Side-chain replacements in a nanobody against a Rhodomicrobium DUF192 protein

The target is a DUF192 domain-containing protein from Rhodomicrobium: MIFNRASLTIETANGPVPLDVEIADTDSKREQGLMFRRSLAENQGMIFLFGREREITMWMKNTFIPLDMVFIGDDWRVVSIAQNAEPFSIDVISSRRPASRVLEIGAGQARKLGLKVGDRVSLKK

The starting binder is a nanobody: QVQLQESGGGLVQAGGSLRLSCKASGISDTPDLMTWYRQAPGKERELVALITDGGRKKTVDSVKGRFTISRDNVQNTVYLEMNNLKPEDTAVYYCNAFRGGYMVPYWGQGTQVTVSS

Folding the sequences together gives this model.
């Protein structure tokens, strides 16, 4: 399975943060996600595009990489952040608020980069 | 599209038992995770139990020892056996299913469970 890549920027209080992301924009790509990946660089991630704004619930199916999950609303602002999802956990992780996108990055990156609820995100293909 | 149909609810006295069922249809493969949620009047929907296609399972503390989740992977059906029911278990019970790493964005009508004292 091949994922298209794009440039993503998060506008944080500490300035813009650029990321190189893969795009999960089809049912099969979203179902695959980051499963079976061995590593993820600090400047890399995957953005899931769900289209409609609604509560999104995820889990760490077959995921070796510990992750932070950043939930993004229709207005391209961060609505919630779930930190430190553990590999292979069967716990479910909810956006808890309506979202239409999820950015997955390496665990600890949300804190290191100073990401906050309300931060603006932009994606350039 | 995945469709979810819950059944088995009803009115029962405290201390009683019910068995809920939910069939996931409109799919060709086994859902990776199946779950039960409940929603009491005026409250948010809350997770009750979950089970993977390999049989790993978890229940929330408030129902531990009283509720048991199980599934039939051939029929894509999840069950919730509820014992020693309490009035605080009164809610509409919903199931859901996951494809890959995320929950399908559809809900069934749910099944009402009412526990009288």
């Amino acid at each position: 399975m091949i994922f298209n890549r794009a440039s993503l920027t998060i506008e944080t209080a500490n300035g813009p943060v650029p990321l190189d992301v893969e795009i999960a924009d089809t049912d099969s790509k979203r179902e695959q996600g980051l499963m079976f990946r061995r590593s993820l660089a600090e400047n890399q991630g995957m953005i899931f595009l769900f289209g409609r704004e609604r509560e999104i619930t995820m889990w760490m199916k077959n995921t070796f990489i510990p992750l932070d999950m950043v939930f993004i609303g229709d207005d391209w602002r961060v609505v919630s952040i779930a930190q430190n999802a553990e590999p292979f956990s069967i716990d479910v992780i909810s956006s808890r608020r309506p979202a239409s996108r999820v950015l997955e990055i390496g665990a600890g990156q949300a804190r290191k980069l100073g990401l906050k609820v309300g931060d603006r995100v932009s994606l350039k293909k | 599209q995945v469709q979810l149909q819950e059944s088995g609810g009803g009115l029962v006295q405290a201390g009683g038992s019910l068995r809920l069922s939910c069939k996931a249809s409109g799919i060709s493969d086994t859902p990776d995770l199946m779950t039960w949620y409940r929603q009491a009047p005026g409250k948010e929907r809350e997770l009750v139990a979950l089970i993977t296609d390999g049989g790993r399972k978890k229940t929330v503390d408030s129902v531990k020892g009283r509720f048991t989740i199980s599934r039939d992977n051939v029929q894509n059906t999840v069950y919730l056996e509820m014992n020693n029911l309490k009035p605080e278990d009164t809610a509409v019970y919903y199931c859901n299913a996951f494809r890959g790493g995320y929950m399908v964005p559809y809900w069934g009508q749910g099944t009402q469970v009412t526990v009288s004292s």

Residues are numbered sequentially along each chain, without an antibody scheme. All structures and binding effects here are computed, not measured.

The site on the target combines a loop stretch running from Thr57 through Trp59 to Lys61, another loop carrying Ile90, Asp91 and Val92, and a helix bearing Arg30 and Glu31. The nanobody's CDR3 pairs its backbone with the first stretch and reaches the helix, CDR1 lies against target Trp59 and Lys61, and CDR2 covers target Ile90. Each variant is built on the running best, initially the starting nanobody, and compared with it.

The first variant is Asp32Leu/Phe98Leu/Met103Ser. Binder Asp32 forms a salt bridge with target Lys61, binder Phe98 rests on target Thr57, Trp59 and Val92, and binder Met103 pairs backbones with target Thr57. Predicted affinity falls sharply, and no reliable bound arrangement emerges. Losing a charge pair and an aromatic ring could both matter, but the replacements cannot be separated here.

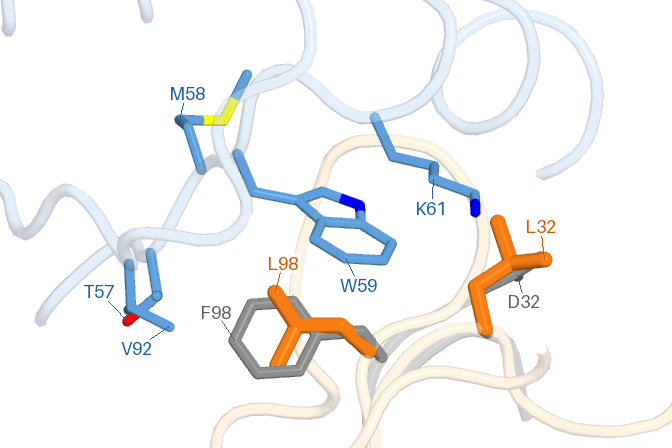
Phe98Leu and Asp32Leu are shown near target Trp59, Lys61 and Val92, with old side chains gray, new ones orange and target residues blue. In every panel, a dashed line is a polar contact in that particular model; some don't hold up in repeat predictions, and the text doesn't count them.

Gly101Asn adds a side chain in CDR3, where glycine makes a backbone hydrogen bond with target Trp59. Predicted binding is improved, and this becomes the running best. Asparagine keeps the same bond and adds no steady contact, so the contacts leave the gain unexplained.

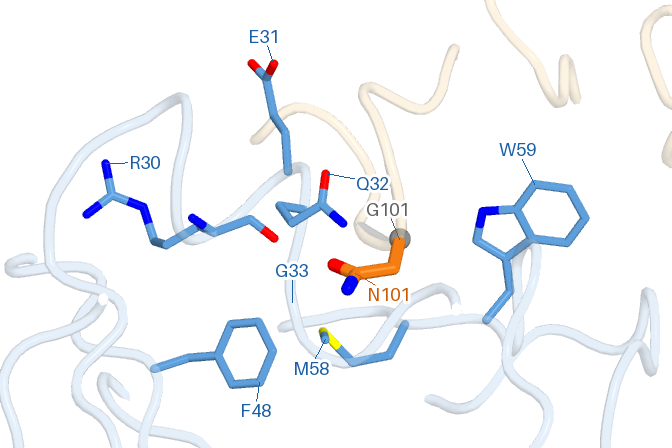
Gly101Asn is shown among target Arg30, Glu31, Phe48 and Trp59.

Arg99Lys alters a CDR3 residue that lies against target Glu31 and forms a salt bridge with it. Predicted affinity rises, and the replacement is carried forward. Lysine preserves both interactions. Its smaller charged group may fit more easily, although the contacts show no difference.

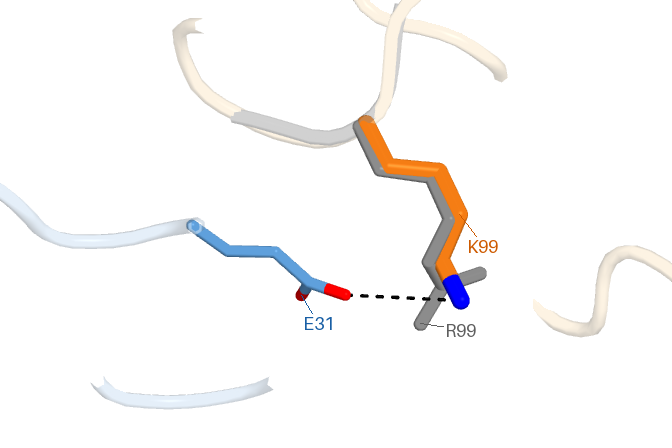
Arg99Lys is shown beside target Glu31.

Phe98Leu now comes alone, replacing the CDR3 ring that spans target Thr57, Trp59 and Val92. It is computed to be strongly unfavorable. Of those partners, leucine reaches only Trp59, and binder Lys99 loses its salt bridge. New contacts from binder Asp32 to target Trp59 and binder Asn101 to target Met35 do not compensate. The broad ring probably fills a space that leucine cannot.

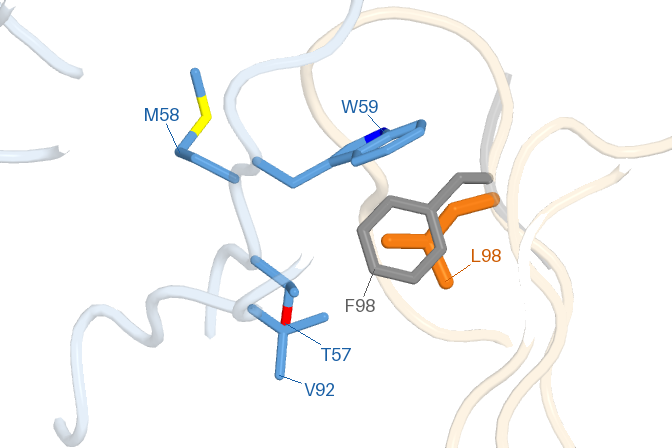
Phe98Leu is shown with target Thr57, Met58, Trp59 and Val92.

Leu33Met/Gly54Asp/Asn101Thr changes every CDR. Binder Leu33 touches target Trp59, binder Gly54 has no steady partner, and binder Asn101 bonds to the backbone of target Trp59. Predicted binding is improved, and all three replacements enter the running best. Methionine reaches target Ile90 as well as Trp59, while the aspartate finds no partner. Threonine keeps the backbone bond, adds hydrogen bonds to the backbones of target Arg30 and Glu31, and touches target Met35. Binder Phe98 also gains contact with target Met58. Tying CDR3 to the helix and extending the nonpolar contact are both plausible causes, but neither is isolated.

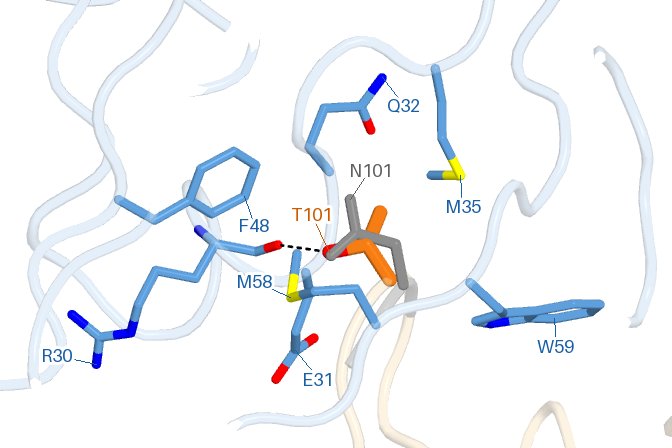
Asn101Thr is shown with target Arg30, Glu31, Met35 and Trp59.

Tyr102Arg replaces a CDR3 ring nestled against target Arg30, Glu31, Phe50 and Met58. Predicted affinity falls steeply. Arginine retains target Phe50 and Met58 but lets go of the helix. A flexible cation probably fills this space poorly, and it may be repelled by target Arg30.

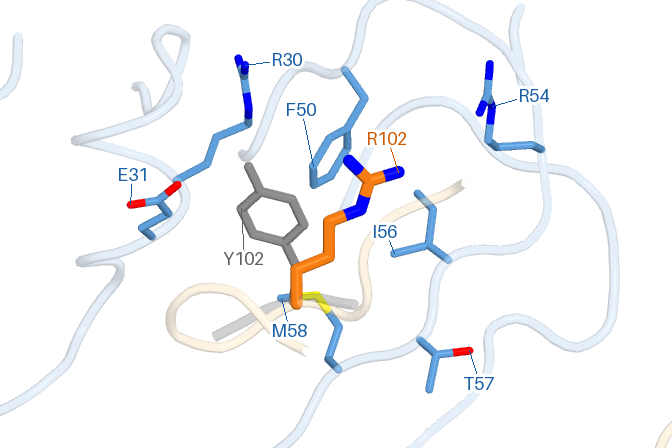
Tyr102Arg is shown among target Arg30, Glu31, Phe50 and Met58.

In CDR2, Arg56Ser shortens a side chain that lies across target Ile90. Predicted binding is greatly reduced. Serine only grazes the isoleucine, and a new contact between binder Leu47 and target Val92 does not offset this. Arginine's long stem likely serves as a packing surface, a role easily overlooked in charged residues.

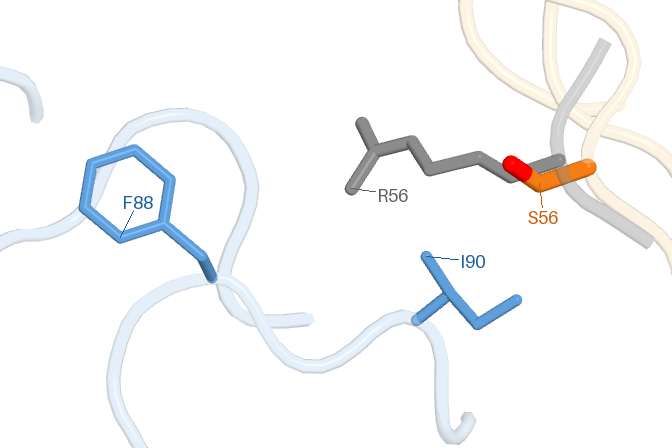
Arg56Ser is shown beside target Phe88 and Ile90.

Lys57Tyr changes the neighboring binder residue, which only brushes target Ile90. Predicted binding is essentially unchanged, so lysine stays. Tyrosine is just as peripheral, which may explain the indifference, although binder Lys58 now leans on target Ile90.

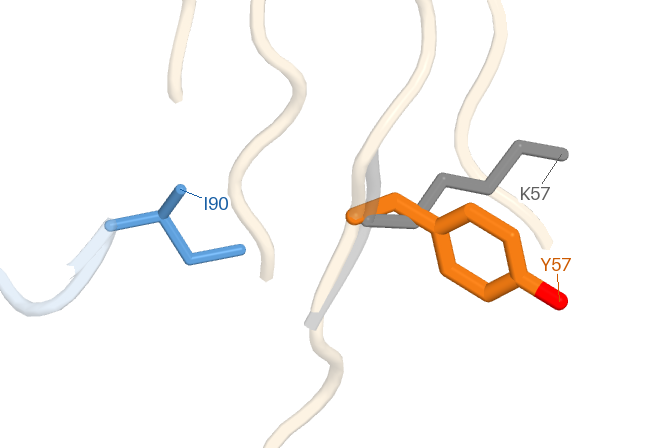
Lys57Tyr is shown near target Ile90.

Arg56His puts a ring in place of the arginine covering target Ile90. The replacement is computed to be unfavorable, though less so than serine. Histidine also makes only glancing contact, supporting the idea that this position needs reach.

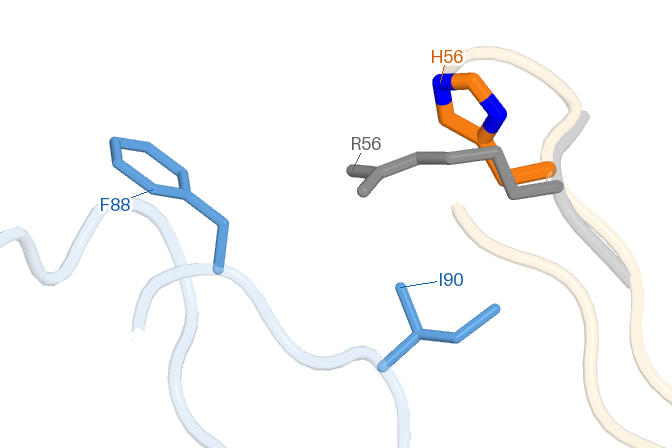
Arg56His is shown with target Phe88 and Ile90.

Lys99Arg/Thr101Ser/Pro105Asp alters CDR3, where the lysine pairs with target Glu31, the threonine links the target's helix to its Trp59, and the proline contacts target Arg54. Predicted affinity holds about level, and the running best stands. Arginine forms salt bridges with target Asp27 and Glu31, and aspartate with target Arg52 and Arg54, but serine keeps only the backbone bond to target Trp59. Gains and losses may cancel, or the added charge pairs may be worth little in water.

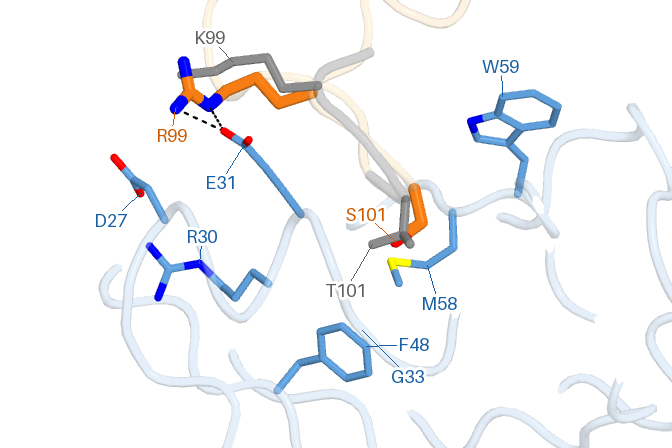
Thr101Ser and Lys99Arg are shown with target Asp27, Arg30, Glu31 and Trp59.

In Leu50Tyr/Tyr102Phe/Tyr106Leu, the old CDR2 leucine touches target Ile90, binder Tyr102 sits between the target's helix and its Phe50 and Met58, and binder Tyr106 skims target Arg54. A large fall in predicted affinity follows. Yet phenylalanine keeps its predecessor's partners, binder Leu106 stays marginal, and binder Tyr50 adds a hydrogen bond to target Asp91. The contacts do not explain the loss; crowding at binder position 50 or the missing hydroxyl at 102 are possibilities.

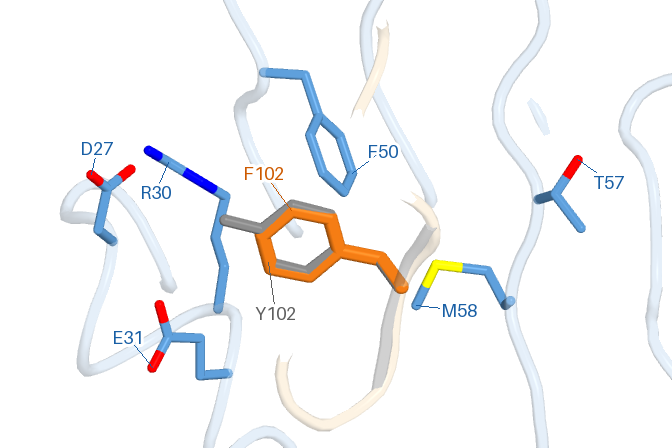
Tyr102Phe is shown among target Asp27, Arg30, Glu31, Phe50 and Met58.

Met33Asp/Phe98Leu/Pro105Gln replaces the methionine on target Trp59 and Ile90, the phenylalanine on target Thr57, Met58, Trp59 and Val92, and the proline on target Arg54. The combination is computed to be highly unfavorable. Leucine again touches only target Trp59. Binder Asp33 and Asp53 take over target Lys61 from binder Asp32, with position 33 giving up target Ile90, while glutamine adds a bond to the backbone of target Glu55. Phe98Leu was damaging alone and could suffice to explain the result.

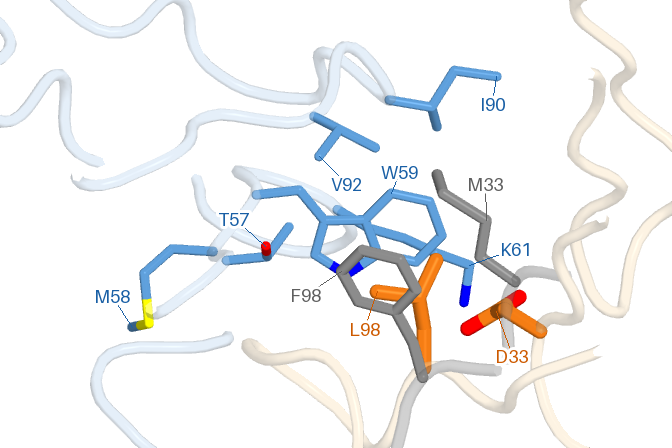
Phe98Leu and Met33Asp are shown with target Trp59, Lys61, Ile90 and Val92.

Leu50Met/Gly100Ser/Tyr106Phe changes the leucine on target Ile90, a CDR3 glycine whose backbone bonds to target Trp59, and the tyrosine near target Arg54. Predicted binding is severely reduced. The nanobody cannot be placed with confidence, so its new contacts are unknown. Glycine may be needed for its small size or backbone freedom.

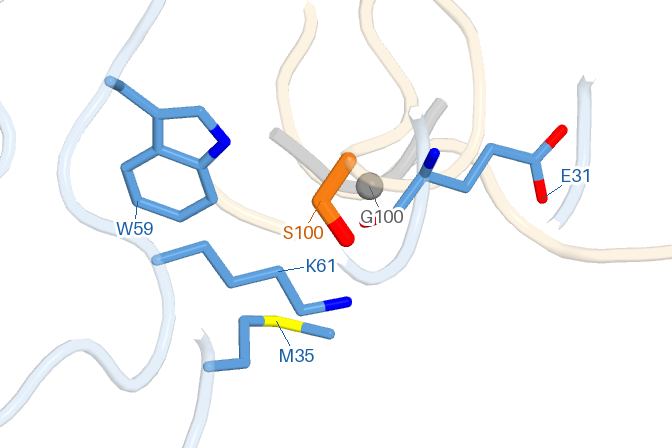
Gly100Ser is shown near target Glu31, Met35, Trp59 and Lys61, with the variant laid onto the earlier design's pose.

Leu50Phe/Lys99Arg/Gly100Ser replaces residues that contact target Ile90, Glu31 and Trp59, respectively. Predicted affinity again falls far, and the bound geometry is uncertain. Gly100Ser is shared with the previous variant and is a reasonable suspect, but both also replace binder Leu50, so the cause remains open.

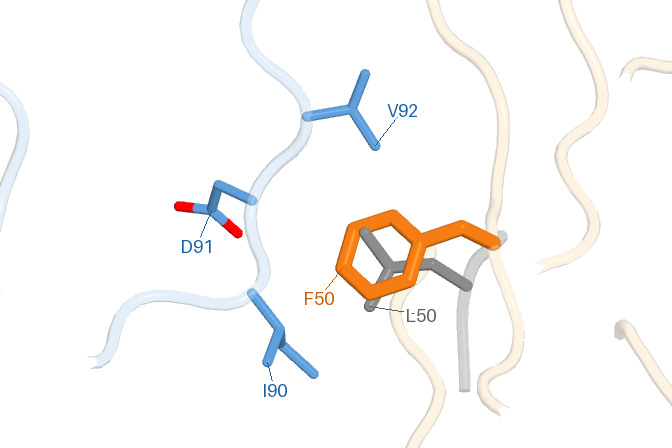
Leu50Phe is shown beside target Ile90, Asp91 and Val92.

Pro105Ala trims the CDR3 residue that rests on target Arg54 and bonds to it through the backbone. Predicted binding is about the same, and proline is retained. Alanine has no steady partner, binder Lys99 loses its salt bridge, and binder Phe98 leaves target Met58. New contacts from binder Tyr106 to target Arg52 and binder Leu47 to target Val92 may compensate.

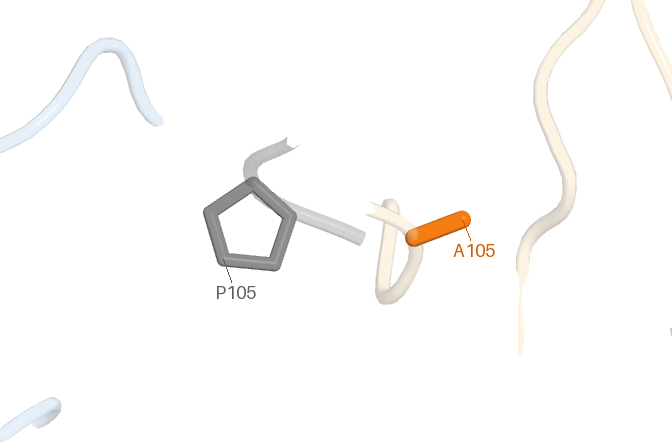
Pro105Ala is shown with the old binder laid onto the new pose and no target residue close enough to draw.

The best design overall carries Leu33Met/Gly54Asp/Arg99Lys/Gly101Thr. Its predicted binding is greatly improved over the start, and its interface is modelled with confidence. Its sequence is: QVQLQESGGGLVQAGGSLRLSCKASGISDTPDMMTWYRQAPGKERELVALITDDGRKKTVDSVKGRFTISRDNVQNTVYLEMNNLKPEDTAVYYCNAFKGTYMVPYWGQGTQVTVSS

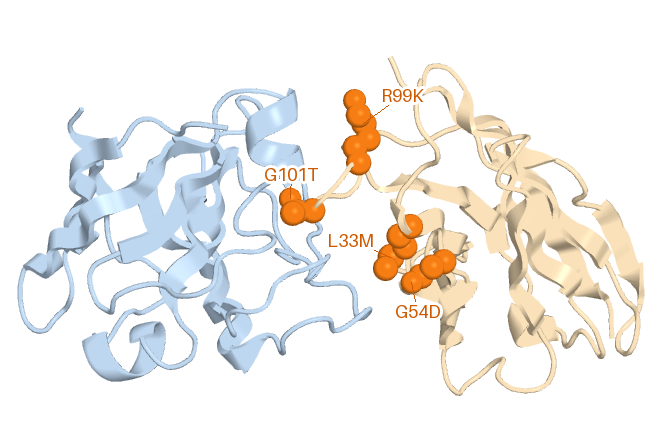
The final complex is shown with the target pale blue, the binder pale orange and the side chains that differ from the start as orange spheres.

Against this target, the predictions favor a CDR3 that pairs its backbone with target Thr57 and Trp59 and presents aromatic rings, phenylalanine at binder position 98 and tyrosine at 102. Between them, they favor lysine at 99 facing target Glu31, and the best design has threonine at 101 reaching the helix. Around target Trp59 and Ile90, they favor side chains with nonpolar length: binder Arg56 and, less certainly, Met33 and Leu50. Binder Asp32 and Lys58 complement target Lys61 and Asp91, though neither is tested alone, while binder positions 57 and 105 tolerate the single replacements tried.

The predictions argue against leucine at binder position 98, arginine at 102 and shorter side chains at 56, and they suggest caution in replacing binder Gly100 or Leu50. Extra salt bridges bring no predicted benefit in variants that also give up close packing.